Antibody edits against the FAD-binding domain of maize nitrate reductase

The antibody covers a patch of strands and an adjoining loop on the FAD-binding FR-type domain of Zea mays nitrate reductase [NADH] 1, where leucines lie among charged side chains. Every structure and outcome here comes from computation, not experiment.

Target sequence: REKIHCRLVGKKELSRDVRLFRFSLPSPDQVLGLPIGKHIFVCASIEGKLCMRAYTPTSMVDEIGHFDLLVKVYFKNEHPKFPNGGLMTQYLDSLPVGSYIDVKGPLGHVEYT

Starting antibody Fv: VH: QVQLVQSGAEVKKPGASVKVSCKAFGYTFTHHFIHWVRQAPGQGLEWVGWIFPLAGIPNYAQKFQGRVTMTRDTSISTAYMELSRLRSDDTAVYYCARDNRPRIESDDFVYWGQGTMVTVSS VL: DIQMTQSPSSVSASVGDRVTIACRASQSIGNNLNWYQQRPGKAPQLLIYAASNLQSGVPSRFSGSGSGTDFTLTINSLQPEDFATYYCQQYYNNRLTFGGGTKLEIK

Folding the sequences together gives this model.
Amino acid sequence: REKIHCRLVGKKELSRDVRLFRFSLPSPDQVLGLPIGKHIFVCASIEGKLCMRAYTPTSMVDEIGHFDLLVKVYFKNEHPKFPNGGLMTQYLDSLPVGSYIDVKGPLGHVEYT
Amino acid sequence: QVQLVQSGAEVKKPGASVKVSCKAFGYTFTHHFIHWVRQAPGQGLEWVGWIFPLAGIPNYAQKFQGRVTMTRDTSISTAYMELSRLRSDDTAVYYCARDNRPRIESDDFVYWGQGTMVTVSS
Amino acid sequence: DIQMTQSPSSVSASVGDRVTIACRASQSIGNNLNWYQQRPGKAPQLLIYAASNLQSGVPSRFSGSGSGTDFTLTINSLQPEDFATYYCQQYYNNRLTFGGGTKLEIK
Repeated sequence: REKIHCRLVGKKELSRDVRLFRFSLPSPDQVLGLPIGKHIFVCASIEGKLCMRAYTPTSMVDEIGHFDLLVKVYFKNEHPKFPNGGLMTQYLDSLPVGSYIDVKGPLGHVEYT
Repeated sequence: QVQLVQSGAEVKKPGASVKVSCKAFGYTFTHHFIHWVRQAPGQGLEWVGWIFPLAGIPNYAQKFQGRVTMTRDTSISTAYMELSRLRSDDTAVYYCARDNRPRIESDDFVYWGQGTMVTVSS
Repeated sequence: DIQMTQSPSSVSASVGDRVTIACRASQSIGNNLNWYQQRPGKAPQLLIYAASNLQSGVPSRFSGSGSGTDFTLTINSLQPEDFATYYCQQYYNNRLTFGGGTKLEIK
């Protein structure tokens, strides 16, 4: 299915390692159209490699024009067993507001209301 | 319609704790921040903190750090604020409030509870 | 924390007057400022959000202006119901603060 380009429009630090991200959909009149219990894939090129990770949005299915992700950031050197932490979550945390991400879903459709 | 309903007035002695509840109606409780704001008699508004109910993560004003605990019970759509080691200058009306819409970078309080009077006297 | 200073602390005015209330932040907060009205014995009500945007259902005689550190609430042609206390509130960071309030009294 075709990727959609979503803009980071808001970022709230809930704690030291938890973030609430808001991404806009390509049109302010669109909905994500994700069925309950499904997930999206966030796609990014990180250090020259294409990475994909699954996320379940925390926004309501009827929210128009955006979706939200609740993300725990896994920092480097905080756990001896996992010295590099989480690559995608650190990438997301590094993004300035206004940056874009690519999103694919099992459905992948964005519909107007 | 959105409605926040708070627990009744409390009278406490110095050194005690108080726990105020705020029951939410008319919206999806987990998807909006709940803020707590207090007002001493004849005084201005003072922000105490917020909680994000989905994650259960609170954030407190510096003045209350170490004395306040904010929690929630998502099964009954209820937020709680507990203030410990009470003193006479904690006498105030305590409000819960919710934002107008879930804007991550905006904290505008449109929906307010009716307020809970807490009186601390010896 | 960001200190919010309101002036004046009180003002006397008549029905039909134009009133301005000032709010100053101790550092730049962009447009991250709200204004509230509070009538005696009632919870506050939002008037203005993001410095200049009128909340739904609020009469057009209310307006907000300013950015950075200096903000103004203006009431054009006061009505009897406008006699209340007014608060500014910043949300630039996760440590929200209110101004000290401005009490608007009749005459």

Binder residues are marked heavy or light and numbered sequentially along each chain, not by an antibody scheme.

What happens when heavy Thr28Tyr, Ala55Leu and Ile57Asn are combined? Heavy Thr28 in CDR-H1 rests on target Met60. In CDR-H2, Ala55 grazes target Leu70, and Ile57 covers target Leu14 and Val18.

Prediction: The variant ranks lower, so the start remains the running best. Heavy Tyr28 adds a hydrogen bond to target Asp62 and heavy Leu55 meets target Leu70, but heavy Asn57 only brushes target Leu14. Lost hydrophobic cover may outweigh the gains, though no edit is isolated.

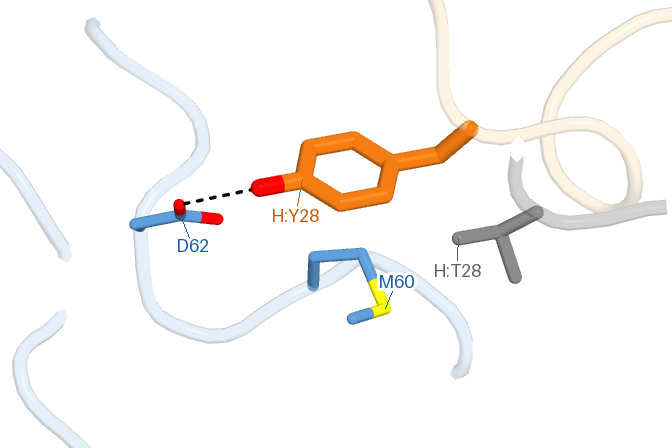
Heavy Thr28Tyr is shown by target Met60 and Asp62, with the old side chain gray, the new one orange and target residues blue. Here and below, any dashes link polar atoms that lie close in one sampled model; the description keeps to bonds found in a majority of the models.

How does heavy Asp107Ile fare? This CDR-H3 aspartate forms a salt bridge with target Lys12.

Prediction: The edit is predicted to be very harmful and is dropped. No reliable pose emerges, suggesting that the starting design depends on this charge pair.

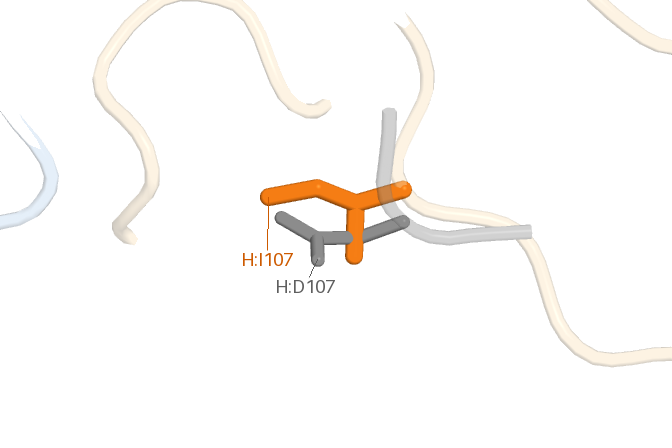
Heavy Asp107Ile is shown with the old binder overlaid on the new pose and no target residue near enough to draw.

What about heavy Arg103Tyr, where the CDR-H3 arginine just reaches target Arg22?

Prediction: It ranks lower and is set aside. The tyrosine lies against target Arg22, but heavy His31 loses its hydrogen bond to target Thr58, and CDR-H1 releases target Met60 while meeting Glu63. That shift may cost more than the ring gains.

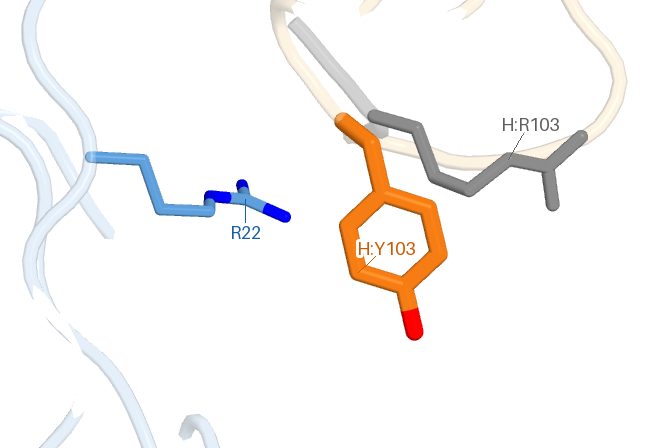
Heavy Arg103Tyr appears beside target Arg22.

What follows from heavy His31Gly, Pro102Arg and Asp107Trp? Heavy His31 hydrogen-bonds to the target Thr58 backbone and touches Ser59 and Met60. The heavy Pro102 backbone bonds to target Arg22, and heavy Asp107 pairs with target Lys12.

Prediction: This variant ranks far lower and is discarded. Its placement is uncertain, perhaps because several polar anchors change at once.

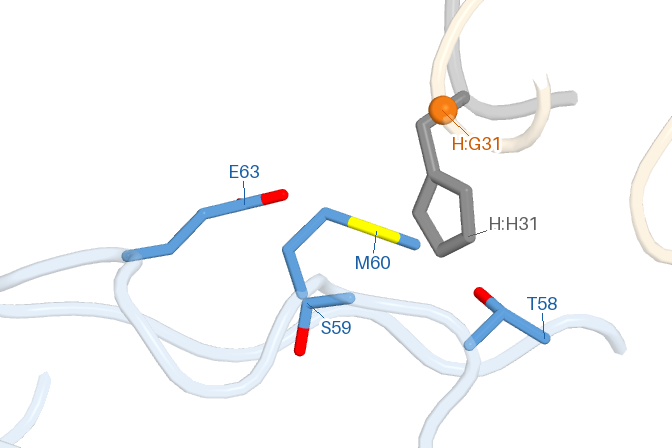
Heavy His31Gly is drawn with target Thr58, Ser59, Met60 and Glu63.

How do heavy Leu54Tyr, heavy Pro102Arg and light Leu96Ala fare together? Heavy Leu54 in CDR-H2 touches target Thr58, the heavy Pro102 backbone bonds to target Arg22, and light Leu96 in CDR-L3 makes no lasting contact.

Prediction: The variant ranks slightly higher and becomes the running best. Heavy Tyr54 spans target Thr58 and Leu70, heavy Arg102 only skims target Arg22, and light Ala96 stays unengaged. Light Asn94 also gains contact with target Lys12. The ring's reach may help, but credit cannot be divided.

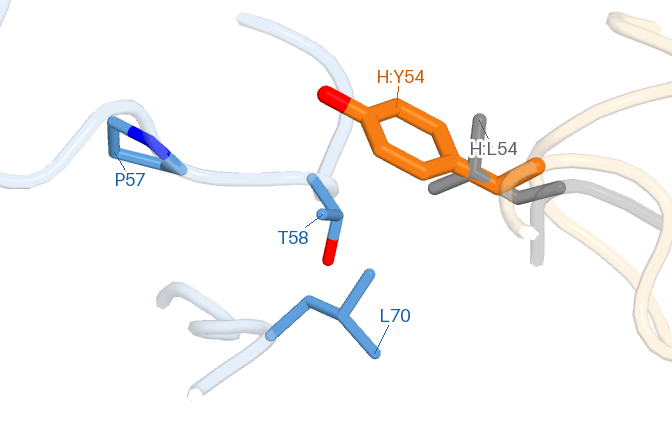
Heavy Leu54Tyr is shown with target Pro57, Thr58 and Leu70.

What does heavy Asp107Ile do in this background, where the aspartate still pairs with target Lys12?

Prediction: Now it is predicted to be helpful, and it is kept. The isoleucine hardly reaches target Lys12, so contacts do not explain the gain. The preceding edits apparently make the salt bridge dispensable.

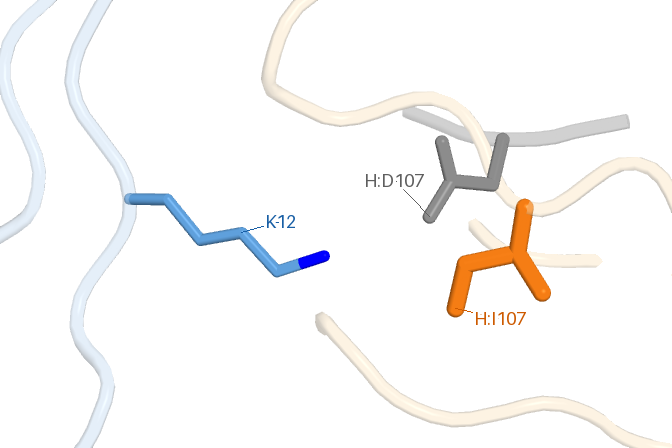
Heavy Asp107Ile appears beside target Lys12.

What comes of heavy His31Tyr? The histidine now lies along target Thr58, Ser59 and Met60.

Prediction: The rank is about level, and the running best stands. Tyrosine covers the same residues, and heavy Arg101 gains contact with target Leu20. Either ring seems to suit this target loop.

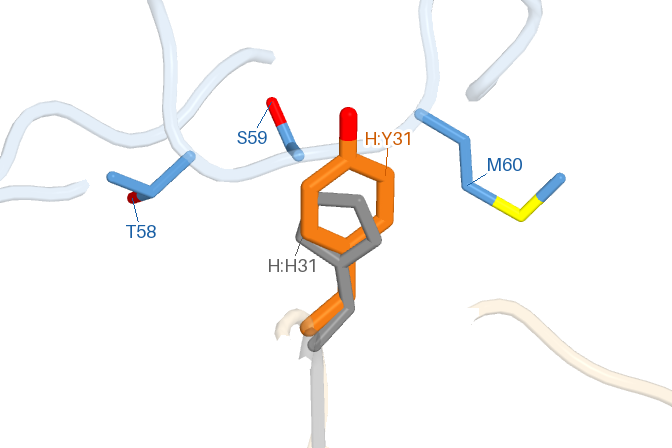
Heavy His31Tyr is drawn with target Thr58, Ser59 and Met60.

And heavy His31Phe, replacing the same histidine against the same target loop?

Prediction: It is predicted to be harmless, but is not adopted. Phenylalanine keeps those contacts, while heavy Thr28 meets target Met60 and heavy Arg101 meets target Leu20. The ring's polar atoms appear optional here.

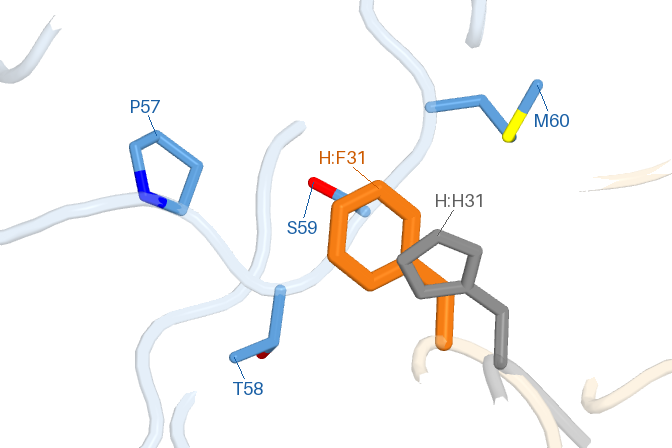
Heavy His31Phe is shown with target Pro57, Thr58, Ser59 and Met60.

How does heavy Thr28Ile fare, given that the threonine has no persistent contact in the running best?

Prediction: The rank hardly moves, so threonine stays. Isoleucine reaches target Met60, but heavy His31 loses target Ser59 and heavy Phe52 loses target Leu20, possibly an even trade.

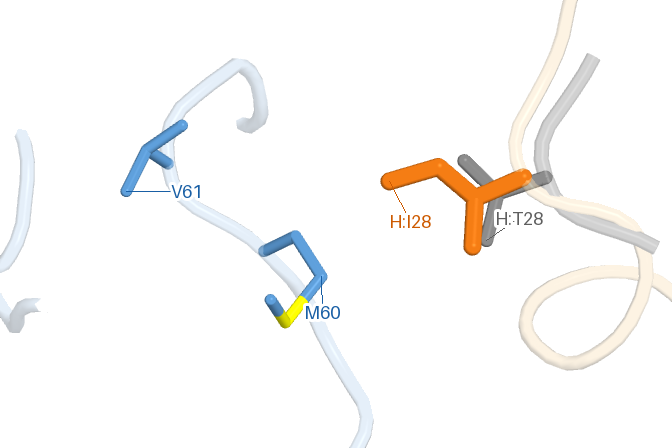
Heavy Thr28Ile appears with target Met60 and Val61.

What is the effect of heavy Phe52Val? This CDR-H2 ring sits on target Leu14, Leu20 and Leu70.

Prediction: The variant ranks far lower and is dropped. It has no dependable pose, probably because valine, although hydrophobic, is too short to bridge the leucines.

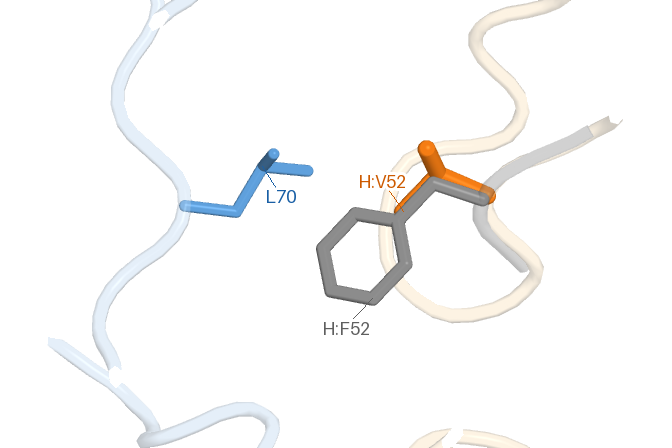
Heavy Phe52Val is shown near target Leu70, with the old binder overlaid on the new pose.

What about heavy Arg101Met? This CDR-H3 arginine forms a salt bridge with target Asp68 and lies near the positive charge of target Arg22.

Prediction: The edit is predicted to be very helpful and joins the running best. The methionine's backbone hydrogen-bonds to target Arg22, while heavy Glu105 settles on target Gly10 and bonds to the target Lys11 backbone. Relief of charge repulsion likely outweighs the lost salt bridge.

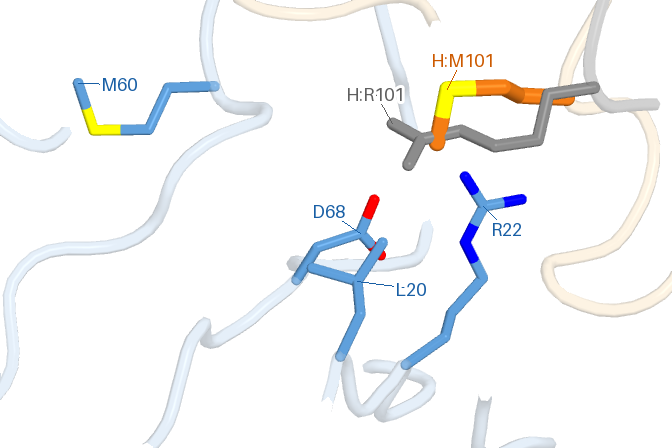
Heavy Arg101Met is drawn with target Leu20, Arg22, Met60 and Asp68.

What do heavy Phe33Trp, Ile57Val and Arg102Tyr do together? Heavy Phe33 in CDR-H1 contacts target Lys12, Leu14 and Leu20, heavy Ile57 covers target Leu14 and Val18, and heavy Arg102 skims target Arg22.

Prediction: The combination ranks far lower, and none of it is kept. The binder cannot be placed with confidence. Tryptophan may crowd the leucine patch, though either other edit could be responsible.

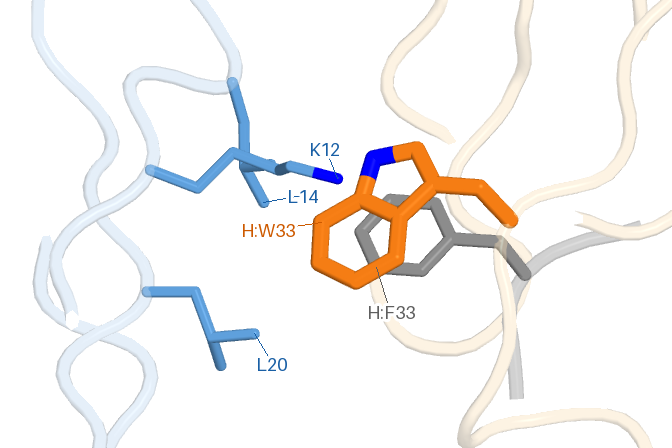
Heavy Phe33Trp appears with target Lys12, Leu14 and Leu20.

How does heavy Glu105Trp fare? The CDR-H3 glutamate touches target Gly10 and hydrogen-bonds to the target Lys11 backbone.

Prediction: It is predicted to be very harmful, so glutamate stays. Tryptophan bonds to the target Gly10 backbone and spreads over target Gly10, Lys11, Lys12, Leu20 and Arg22. However, heavy His31 loses target Thr58 and heavy Phe52 loses target Leu70. The bulky ring may win local contact by displacing other loops.

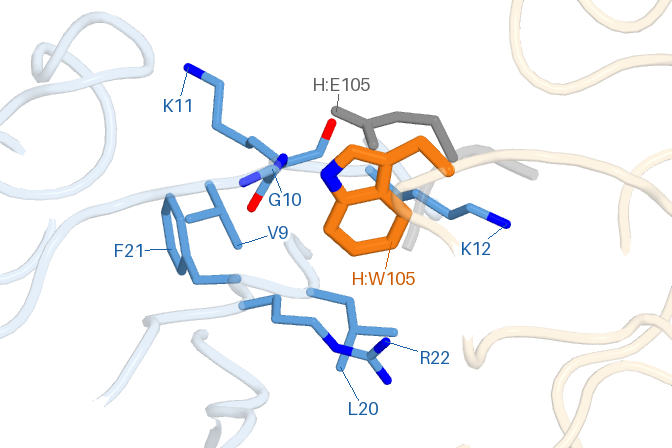
Heavy Glu105Trp is shown with target Val9 through Lys12 and Leu20 through Arg22.

What follows from light Ala96Ser, where alanine has no stable contact with the target?

Prediction: The variant ranks about the same, and alanine is retained. Serine is equally unengaged, which probably explains the indifference.

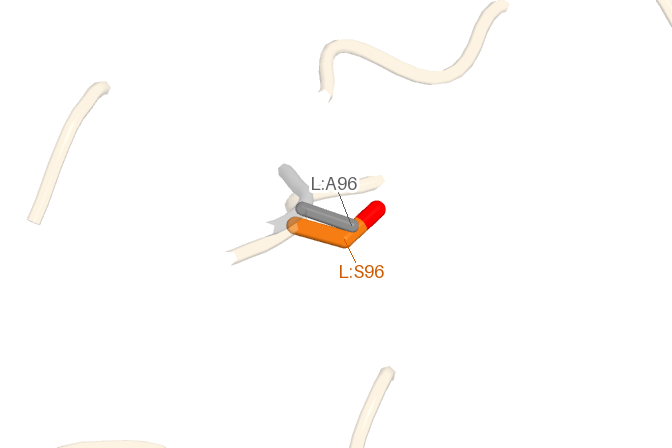
Light Ala96Ser is shown with no target residue near enough to draw.

What does heavy His31Tyr do now that the histidine hydrogen-bonds to the target Thr58 backbone and touches target Thr58 and Ser59?

Prediction: Again it is predicted to be harmless, leaving the running best unchanged. Tyrosine trades that bond for contact with target Met60. The heavy Ile104 backbone gains a bond to target Lys12 as heavy Glu105 loses its contacts, so the changes may cancel.

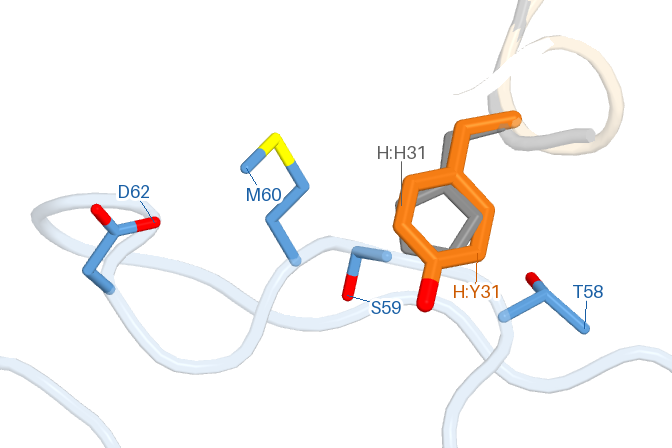
Heavy His31Tyr is drawn with target Thr58, Ser59, Met60 and Asp62.

What comes of heavy His31Thr, Phe33Tyr and Trp50Gln? Heavy His31 holds target Thr58 and Ser59, heavy Phe33 contacts target Lys12, Leu14 and Leu20, and heavy Trp50 in CDR-H2 rests on target Leu14.

Prediction: The variant ranks far lower and is discarded. Heavy Thr31 keeps only target Ser59, and heavy Tyr33 keeps only target Lys12, which heavy Gln50 grazes. Heavy Phe52 also loses target Leu14 and Leu70. Uncovering the leucines is a likely cause, though no single edit can be blamed.

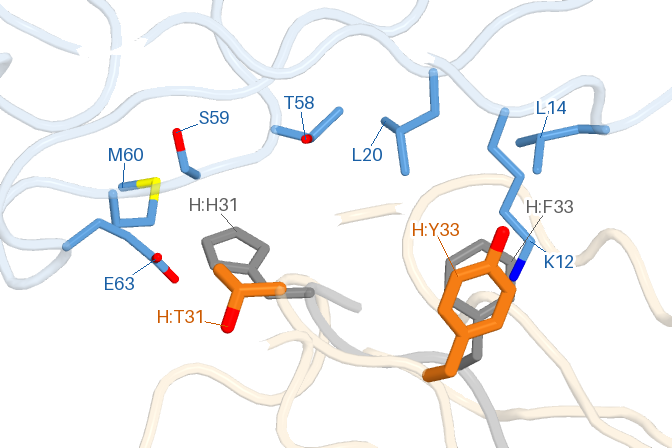
Heavy His31Thr and Phe33Tyr appear with target Lys12, Leu14, Leu20, Thr58, Ser59, Met60 and Glu63.

The overall best carries heavy Leu54Tyr, Arg101Met, Pro102Arg and Asp107Ile, plus light Leu96Ala. It ranks far higher than the start, and its interface is predicted with confidence.

Final sequence: VH: QVQLVQSGAEVKKPGASVKVSCKAFGYTFTHHFIHWVRQAPGQGLEWVGWIFPYAGIPNYAQKFQGRVTMTRDTSISTAYMELSRLRSDDTAVYYCARDNMRRIESIDFVYWGQGTMVTVSS VL: DIQMTQSPSSVSASVGDRVTIACRASQSIGNNLNWYQQRPGKAPQLLIYAASNLQSGVPSRFSGSGSGTDFTLTINSLQPEDFATYYCQQYYNNRATFGGGTKLEIK

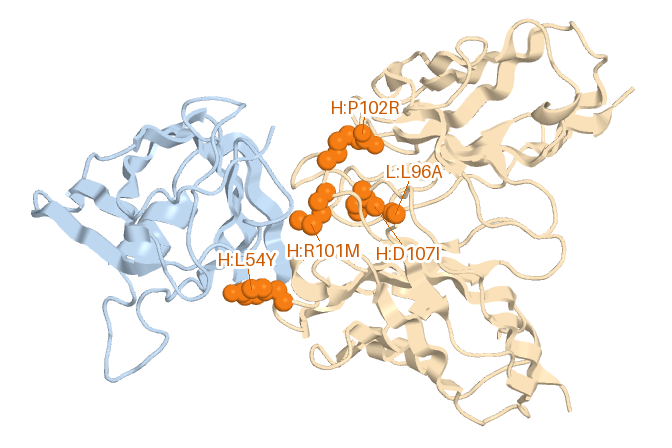
The final complex shows the target in pale blue and the binder in pale orange, with side chains that differ from the start as orange spheres.

The predictions favor a binder that covers target Leu14, Val18, Leu20 and Leu70 with aromatic and hydrophobic side chains: heavy Phe33, Trp50, Phe52, Tyr54 and Ile57. Near target Arg22, they favor uncharged methionine at heavy 101, with hydrophobic heavy Ile104 packed alongside. Polar heavy Glu105 and light Asn94 bond to the target backbone at Lys11 and Glu13, while histidine, tyrosine or phenylalanine at heavy 31 suits the loop around target Thr58.

They disfavor shrinking heavy Phe52, arginine at heavy 101, tyrosine at heavy 103, tryptophan at heavy 105 and combinations that uncover the leucines. The salt bridge from heavy 107 to target Lys12 depends on context, so its removal needs judging afresh in each background.